# Mutational analysis of a minibinder against a bacterial lactamase

The target is a bacterial lactamase.

Target sequence: MLPYLIGYGYNCPGGCNMEITWYGHSCFRLTERNLATVVTDPFDAETVGYEPLKLKADIVTVSHDAAGHNYLNAVKGYAHAITGPGEFEIGSVFITGVQTDGRGKKASEQPRNTLYVFDYDGLTVAHMGDLRQVPTQAEVEALGTVNIVLIPVGGGGGLNAAKAAEVVSLLEPNIVIPMHYATKGAKMPLDSLDKFLKEMGLHSHDESQPALKVSKSSLPDETKVVVLDYQHGYGSQERYHDGSQERYHDGSQGYHSG

Starting binder sequence: MSDDDRVRRVVVEDEDGNEYPGEAESRPSPRSDRPTWLVPAELLADAVGGPVEPITVYVRPRQPDPDTPFSLTVVTDAGDGREVRIRVR

Co-folded model of the target and the binder:
Amino acid sequence: MLPYLIGYGYNCPGGCNMEITWYGHSCFRLTERNLATVVTDPFDAETVGYEPLKLKADIVTVSHDAAGHNYLNAVKGYAHAITGPGEFEIGSVFITGVQTDGRGKKASEQPRNTLYVFDYDGLTVAHMGDLRQVPTQAEVEALGTVNIVLIPVGGGGGLNAAKAAEVVSLLEPNIVIPMHYATKGAKMPLDSLDKFLKEMGLHSHDESQPALKVSKSSLPDETKVVVLDYQHGYGSQERYHDGSQERYHDGSQGYHSG
Amino acid sequence: MSDDDRVRRVVVEDEDGNEYPGEAESRPSPRSDRPTWLVPAELLADAVGGPVEPITVYVRPRQPDPDTPFSLTVVTDAGDGREVRIRVR
Repeated sequence: MLPYLIGYGYNCPGGCNMEITWYGHSCFRLTERNLATVVTDPFDAETVGYEPLKLKADIVTVSHDAAGHNYLNAVKGYAHAITGPGEFEIGSVFITGVQTDGRGKKASEQPRNTLYVFDYDGLTVAHMGDLRQVPTQAEVEALGTVNIVLIPVGGGGGLNAAKAAEVVSLLEPNIVIPMHYATKGAKMPLDSLDKFLKEMGLHSHDESQPALKVSKSSLPDETKVVVLDYQHGYGSQERYHDGSQERYHDGSQGYHSG
Repeated sequence: MSDDDRVRRVVVEDEDGNEYPGEAESRPSPRSDRPTWLVPAELLADAVGGPVEPITVYVRPRQPDPDTPFSLTVVTDAGDGREVRIRVR
């Protein structure tokens, strides 16, 4: 039963067109040559930690209206910010937003959360935002096929490690990238990544990597957990397409997420 | 699907609460067989008071929740962000 095991790590065999970079918390940059660049959930560093962000993108998405996820001033050059559910096409990237209401409490007492699926020429990336409960079957169906999931694992009002593992089992993605967990950069009290790795049946000793390079044709058959190092947001500005961050960063390359 | 399903009423609301009613035309999404309606780009331009960068916005009357507007921020040529909210009637 080889395909049901959860593995750790993934390296592109070559020719991968898409790159996913983590800047900490829930902030990612999704890039592919000739397609729009997305930045997800940019944060205010005074609120959540990390170094201040100074990013460029064509599109910004916001999963919910909270200081750690909605700091649009950190991103320049974007034509649109998507802050709610809907279906959008911008720069050849198709984006589906699926709203999950704060179940178990009145909506006025919990912020609404939007899950986003980004379709980069058939390769789908889901950003689960600040998901608090396992999604319903209807919500899962609305997401469609999910190849790569960016999923909160550190609690703090979002999914804890056990619930995150349950969501992974439900979605059956090819790649899982944990987010929203305790790191040296984070100010917020969150659970460690090790709790999530343990729930996935993995050892905590595997190395992280600076970014994911991936293509639809290179996806692993069985689910792989990929742990990314968070990057400094101001070192990846302008003309970025091949990971040449040293031209733009301040020498803080090589951070490891916790 | 009847001819009456080719159009849905939509309202775009600007930051000040001004409403810009319009009609979205049936247009299948290139990524889904689910029924979708295309919001006219000129309606977005009216709400922000000027031209908008290219964007295709699809809506569905049953999703999202009818009480939850679709929200996006449109950046004008002057670099100012303008929030709009889109509701399906």

All structures and binding outcomes described here come from prediction, and none has been measured.

## The binder loop beside target His80

In the first trial, the binder with Glu53→Ser is predicted to be a stronger hit than the starting design. Glu53 lies in a loop, resting against target Ala79 and hydrogen bonding to His80 through backbone. Serine keeps that bond and leans on His80 instead, while binder Arg60 loses some packing against target Glu87. A small, neutral residue may fit this edge more easily than a long acid. The Ser53 design becomes the incumbent, the best so far and the basis for further mutation.

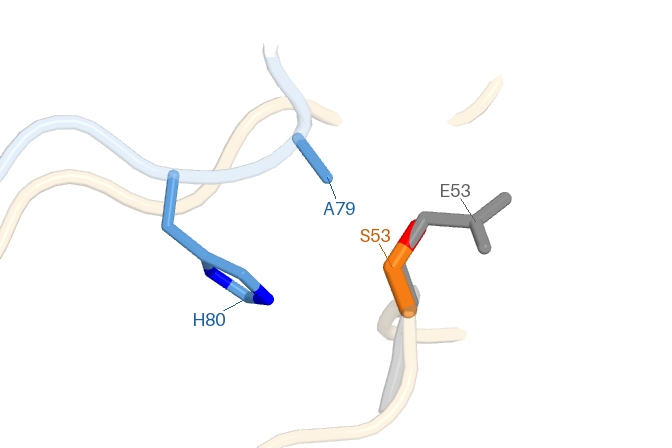
Glu53→Ser beside target Ala79 and His80, with the old side chain in gray, the new one in orange and target residues in blue. Each close-up shows one of several predicted models, with close polar atoms joined by dashes; the text goes by what most predictions agree on, which may be fewer bonds.

For Ile55→Tyr + Glu83→Gln, the model returns greatly impaired binding. In the incumbent, loop residue Ile55 sits against target His80 and Ile90. Tyrosine keeps Ile90, reaches Ala79 and hydrogen bonds to target Asp58, but the pose shifts. Binder Ser53 loses His80, and Thr56 loses its backbone bond to target Glu89. Binder position 83, on a strand, only grazes target Thr83 before and after. The bulky ring is therefore the likelier cause, though it is not tested alone. Both mutations are dropped.

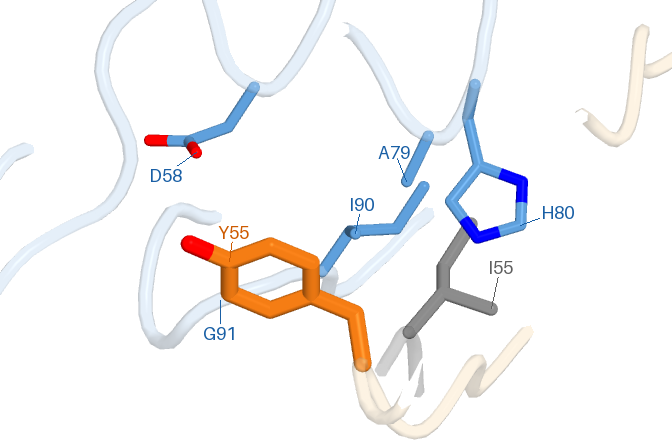
Ile55→Tyr among target Asp58, Ala79, His80 and Ile90, with the old binder laid onto the new pose.

The modeled complex suggests that Thr56→Val loosens binding relative to the incumbent. This loop residue keeps its backbone bond to target Glu89 and now also rests against it, and binder Arg60 regains its packing with target Glu87. Replacing a hydroxyl with a methyl beside a carboxylate may carry a cost, but the contacts do not explain the loss. Thr56 stays.

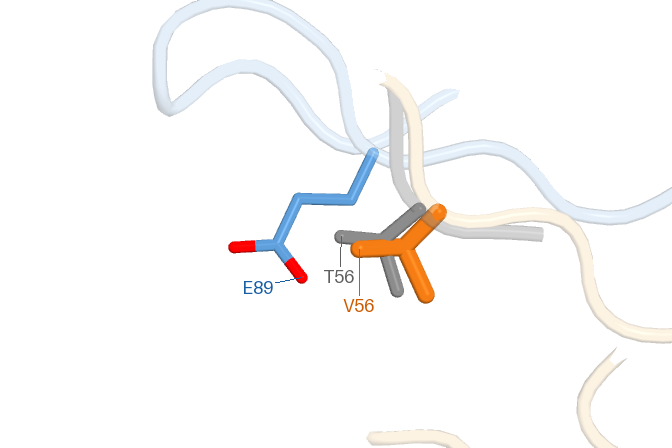
Thr56→Val next to target Glu89.

When introduced into this binder, Pro54→Tyr is predicted to impair binding severely. The loop proline only brushes target His80 and Ile90. With tyrosine, the model cannot place the binder reliably, so no new contacts can be described, and the mutation is discarded.

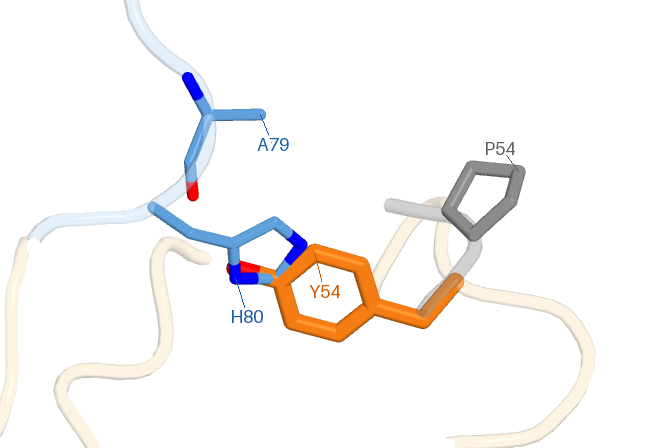
Pro54→Tyr near target Ala79 and His80, with the variant laid onto the earlier design's pose.

Given Pro54→Leu, the model expects greatly diminished binding. Leucine finds no stable partner on the target, and packing is lost between binder Ser53 and target His80 and between binder Thr68 and target Pro85. Since both an aromatic and an aliphatic replacement fare badly, the proline probably serves to shape the loop by restricting its backbone. It is retained.

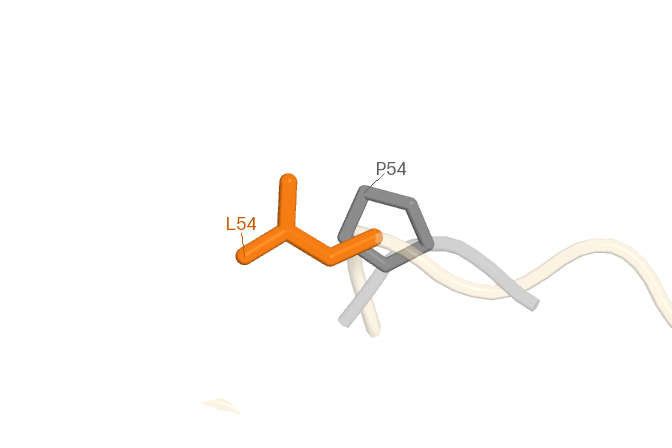
Pro54→Leu with the old binder laid onto the new pose, and no target residue close enough to be drawn.

## The strand along target Tyr78 to Phe88 and its surroundings

The binder with Phe70→Tyr + Ser71→Gly is a stronger predicted hit than the incumbent. Both positions lie on the binder's fifth strand. Phe70 contacts target Gly86, whereas tyrosine spreads across Pro85, Gly86 and Phe88, a surface suited to a flat ring. Ser71 only skims the target, but glycine forms a backbone hydrogen bond with target Thr83, perhaps because it can approach more closely. Binder Ser53 loses its packing against target His80. Either mutation could account for the gain, and both are carried forward.

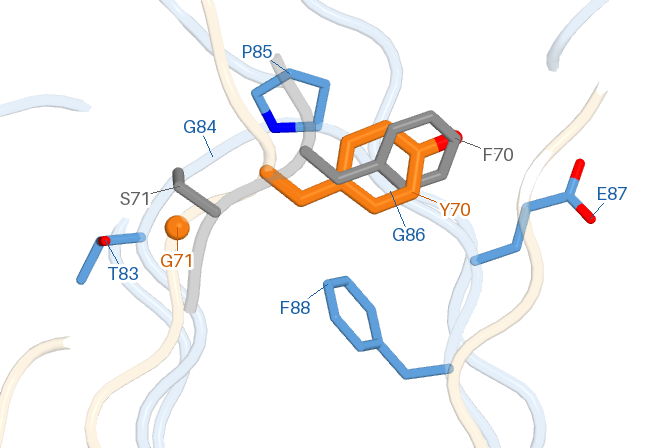
Phe70→Tyr + Ser71→Gly against target Thr83, Pro85, Gly86 and Phe88.

The prediction for Pro30→Asp + Val74→Met is sharply impaired binding. Pro30, in a loop, lies against target Phe94, and aspartate holds no lasting contact there. On the fifth strand, methionine touches target His80 just as valine does. A new salt bridge between binder Asp65 and target Arg112 does not compensate. Trading a nonpolar ring for a charge beside Phe94 is a plausible cause, but the methionine may contribute. Neither is kept.

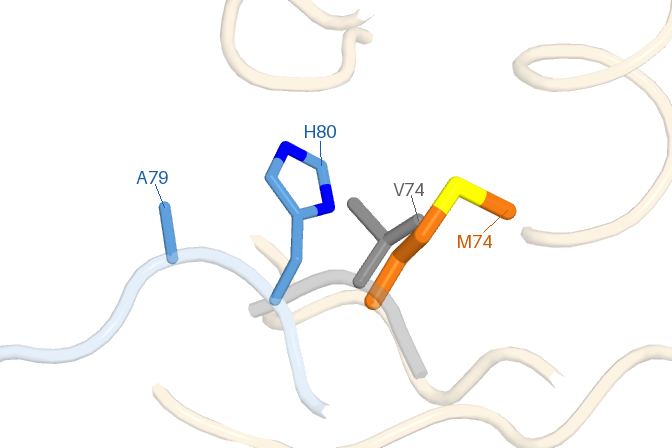
Val74→Met beside target Ala79 and His80.

In the modeled complex, Arg60→Tyr + Thr68→Tyr appears to loosen binding. Arg60, on the fourth strand, forms a salt bridge with target Glu87, which tyrosine reduces to a hydrogen bond. In the following loop, Tyr68 abandons threonine's contact with target Pro85 for Gln99, Asp101 and Arg112. The wider reach may not repay the lost charge pair, although the two effects cannot be separated. The incumbent stands.

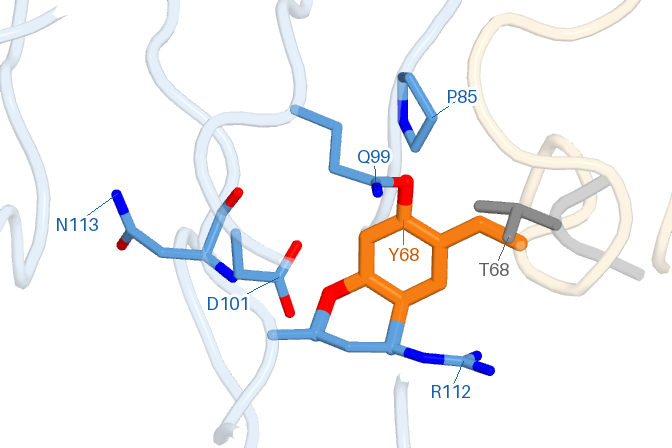
Thr68→Tyr near target Pro85, Gln99, Asp101 and Arg112.

Introducing Val75→Ser impairs predicted binding. Val75, on the fifth strand, pairs its backbone with target Ala79 and presses its side chain against Tyr78 and Ala79. Serine preserves the backbone bond but loses the packing, which suggests that this site needs nonpolar bulk as well as strand pairing. Valine remains.

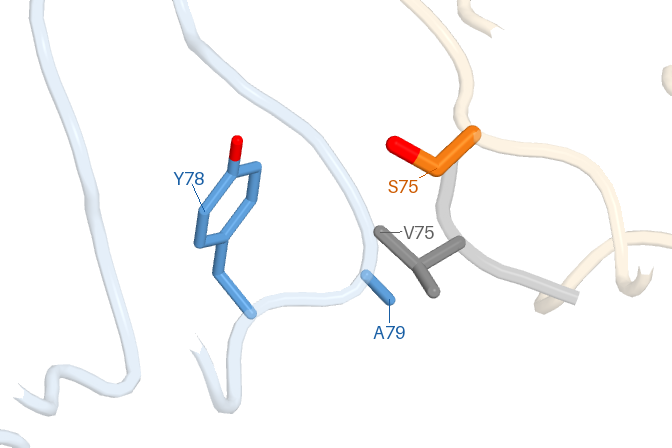
Val75→Ser beside target Tyr78 and Ala79.

With Thr56→Pro + Thr73→Val, the model expects improved binding. Proline has no amide hydrogen to donate, and position 56 gives up its backbone bond to target Glu89, now only brushing Glu89 and Ile90. On the fifth strand, Val73 keeps the backbone bond to target Ala81 and adds side-chain contact with it.

The pose also shifts. Binder Ser53 loses its bond to target His80, and Ile55 leaves His80 and Ile90, where Val57 now sits. The pairing slides by two residues, so that binder Tyr58, originally opposite target Glu87, pairs with Glu89, and Arg60 pairs with Glu87. Binder Arg31 and Arg34 gain salt bridges to target Asp121 and Glu87, respectively. Proline may encourage this register by disfavoring the old one, but neither mutation is tested alone. The pair enters the incumbent.

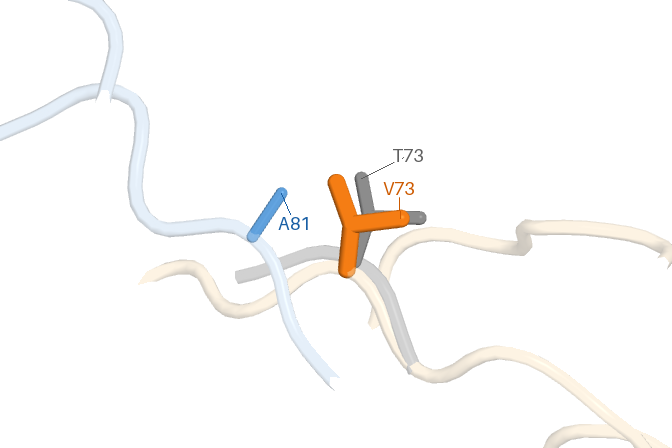
Thr73→Val against target Ala81.

The binder with Tyr70→Arg is predicted to be a weaker hit than this new incumbent. Arginine still touches target Phe88 but lets go of Pro85 and Gly86. A flexible, charged chain probably covers this patch less well than a ring, and tyrosine is kept.

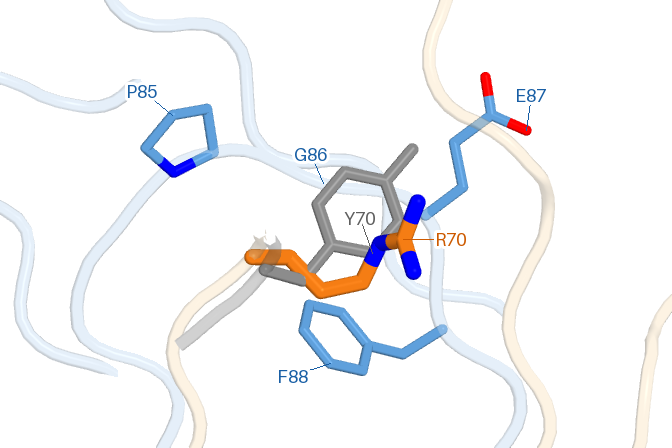
Tyr70→Arg over target Pro85, Gly86, Glu87 and Phe88.

For Leu72→Phe, the model reports impaired binding. Leucine, on the fifth strand, contacts target His80 and Phe88. Phenylalanine touches the same residues, and binder Ser53 gains contact with target Ala79. The contacts give no clear reason for the decline, though a rigid ring may fit less comfortably between the target's rings. Leu72 stays.

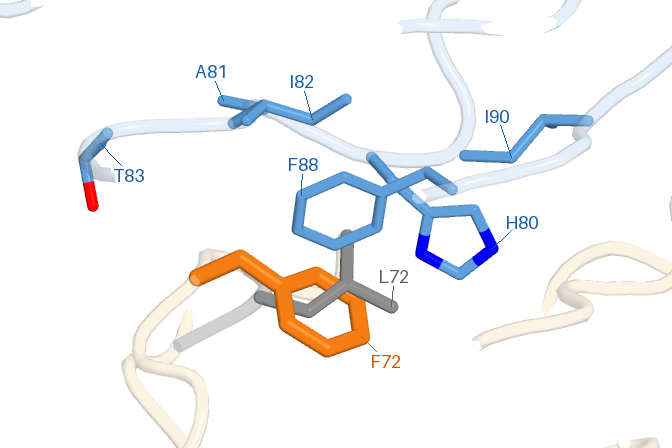
Leu72→Phe among target His80, Ile82, Phe88 and Ile90.

## The acidic surface around target Glu89 and Asp119

The model suggests that Arg31→Ile + Arg62→Val loosens binding relative to the incumbent. Loop residue Arg31 forms salt bridges with target Asp119 and Asp121 and lies against Phe94 and Gly122. Isoleucine touches Phe94 and Glu89 but cannot pair with the acids. In another loop, Val62 loses arginine's contact with target Pro85. Elsewhere, binder Ser29 gains a hydrogen bond to target Glu89 and Arg60 reaches Phe94, while Tyr58 loses its packing against Glu89. The missing salt bridges are a likely cause, though not an isolated one, and both mutations are rejected.

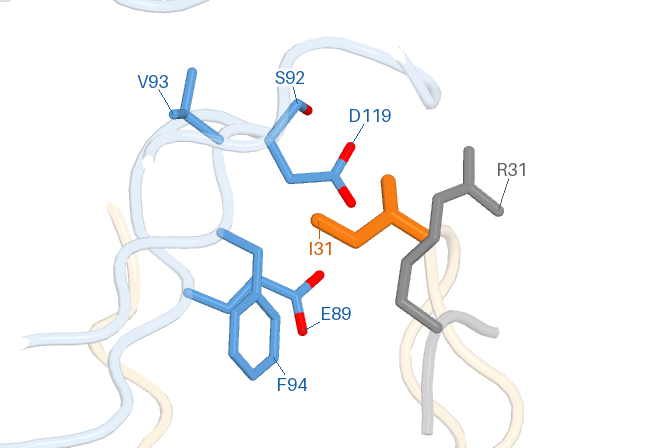
Arg31→Ile near target Glu89, Phe94 and Asp119, with the old binder laid onto the new pose.

Placed in this binder, Arg27→Lys is predicted to impair binding greatly. Arg27, on the second strand, forms a salt bridge with target Glu89, whereas lysine makes no persistent contact. Binder Thr36 also loses its hydrogen bond to Glu89, and Leu72 loses target Phe88. New contacts from binder Arg31 to target Ser92 and from Ser53 to Ala79 do not make up for this. Since charge is conserved, the site seems to need arginine's reach and broad guanidinium group. Arg27 is retained.

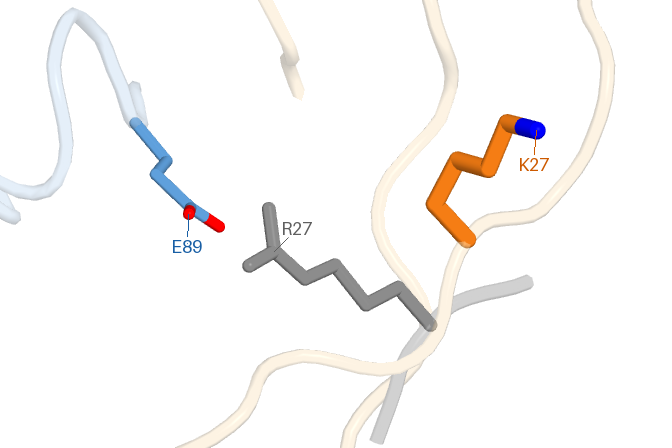
Arg27→Lys beside target Glu89.

Given Tyr58→Val + Arg62→Gln, the model expects much weaker binding. On the fourth strand, Val58 keeps the backbone bond to target Glu89 but loses tyrosine's side-chain contact with it. Gln62 still touches target Pro85 and adds Gly86. Again, binder Thr36 loses Glu89 and Leu72 loses Phe88. The tyrosine may help organize the residues around Glu89, but both trials that remove Arg62 also fare worse, so its loss may share the blame. The incumbent is unchanged.

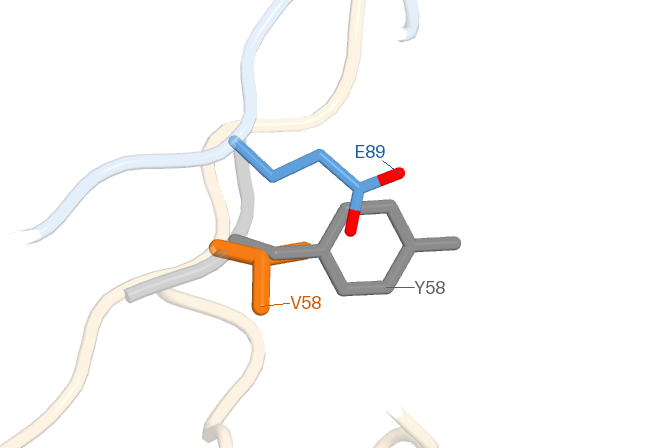
Tyr58→Val beside target Glu89.

## Side chains facing target Ala81 and Gly86

The binder with Tyr70→Trp is a comparable predicted hit to the incumbent. Tryptophan covers target Pro85, Gly86 and Phe88 as tyrosine does and extends to Glu87, while binder Val73 gains a backbone bond to target His80. Taken with the arginine result, this suggests that the patch favors an aromatic ring, with no evident benefit from a larger one. Tyr70 stays.

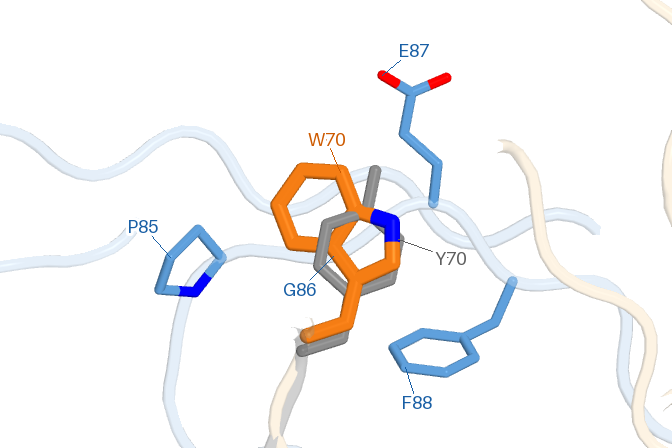
Tyr70→Trp over target Pro85, Gly86, Glu87 and Phe88.

For Val73→Ser, the model returns essentially unaltered binding. Serine keeps both the backbone bond and the packing with target Ala81, and adds a backbone bond to His80. Binder Thr36 gains contact with target Phe94, and Tyr70 hydrogen bonds to the backbone of Glu87. Position 73 thus seems to act mainly through its backbone, which hints that Pro56 matters more in the earlier paired gain. Valine is kept.

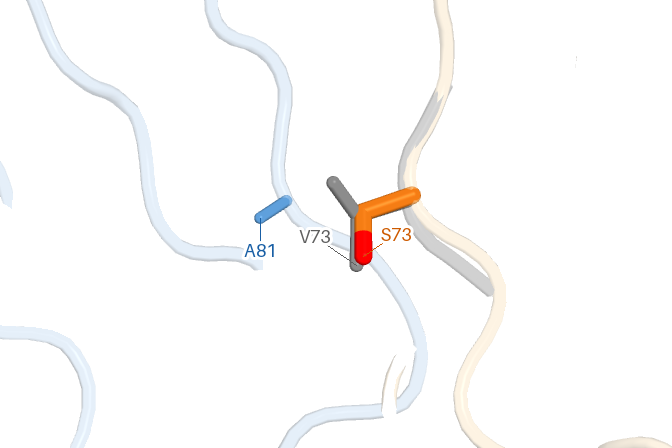
Val73→Ser against target Ala81.

## What the target asks of a binder

The best design carries Glu53→Ser + Thr56→Pro + Phe70→Tyr + Ser71→Gly + Thr73→Val. It is predicted to bind far better than the starting design, and its interface is modeled with confidence.

Final binder sequence: MSDDDRVRRVVVEDEDGNEYPGEAESRPSPRSDRPTWLVPAELLADAVGGPVSPIPVYVRPRQPDPDTPYGLVVVTDAGDGREVRIRVR

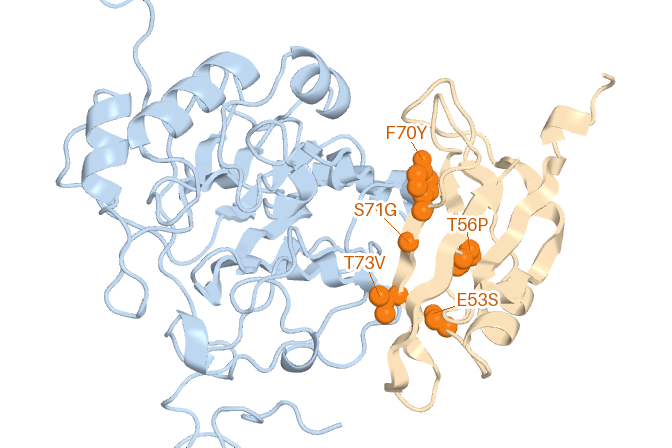
The final complex, with the target in pale blue, the binder in pale orange and side chains that differ from the start as orange spheres.

The predictions favor a binder that pairs its backbone with two stretches of the target: binder positions 58 and 60 with target Glu89 and Glu87, and positions 73 and 75 with Ala81 and Ala79. Pro54 appears to support the loop before position 58, although it was tested only in the earlier pose, and Pro56 accompanies the preferred register.

On the nonpolar surfaces, they favor tyrosine or tryptophan at binder position 70 over target Pro85, Gly86 and Phe88, leucine at 72 against His80 and Phe88, and valine at 75 against Tyr78 and Ala79. Position 73 accepts valine or serine. At the target's acids, they favor arginine, most clearly at binder position 27 facing Glu89. Paired mutations give less direct support for Arg31 at Asp119 and Asp121, Arg60 at Glu87, Tyr58 at Glu89 and Pro30 at Phe94.

The predictions disfavor lysine at binder position 27, bulky replacements for Pro54, valine at 56, arginine at 70, phenylalanine at 72 and serine at 75. Added contacts alone are a poor guide, since several variants gain them without any improvement in predicted binding.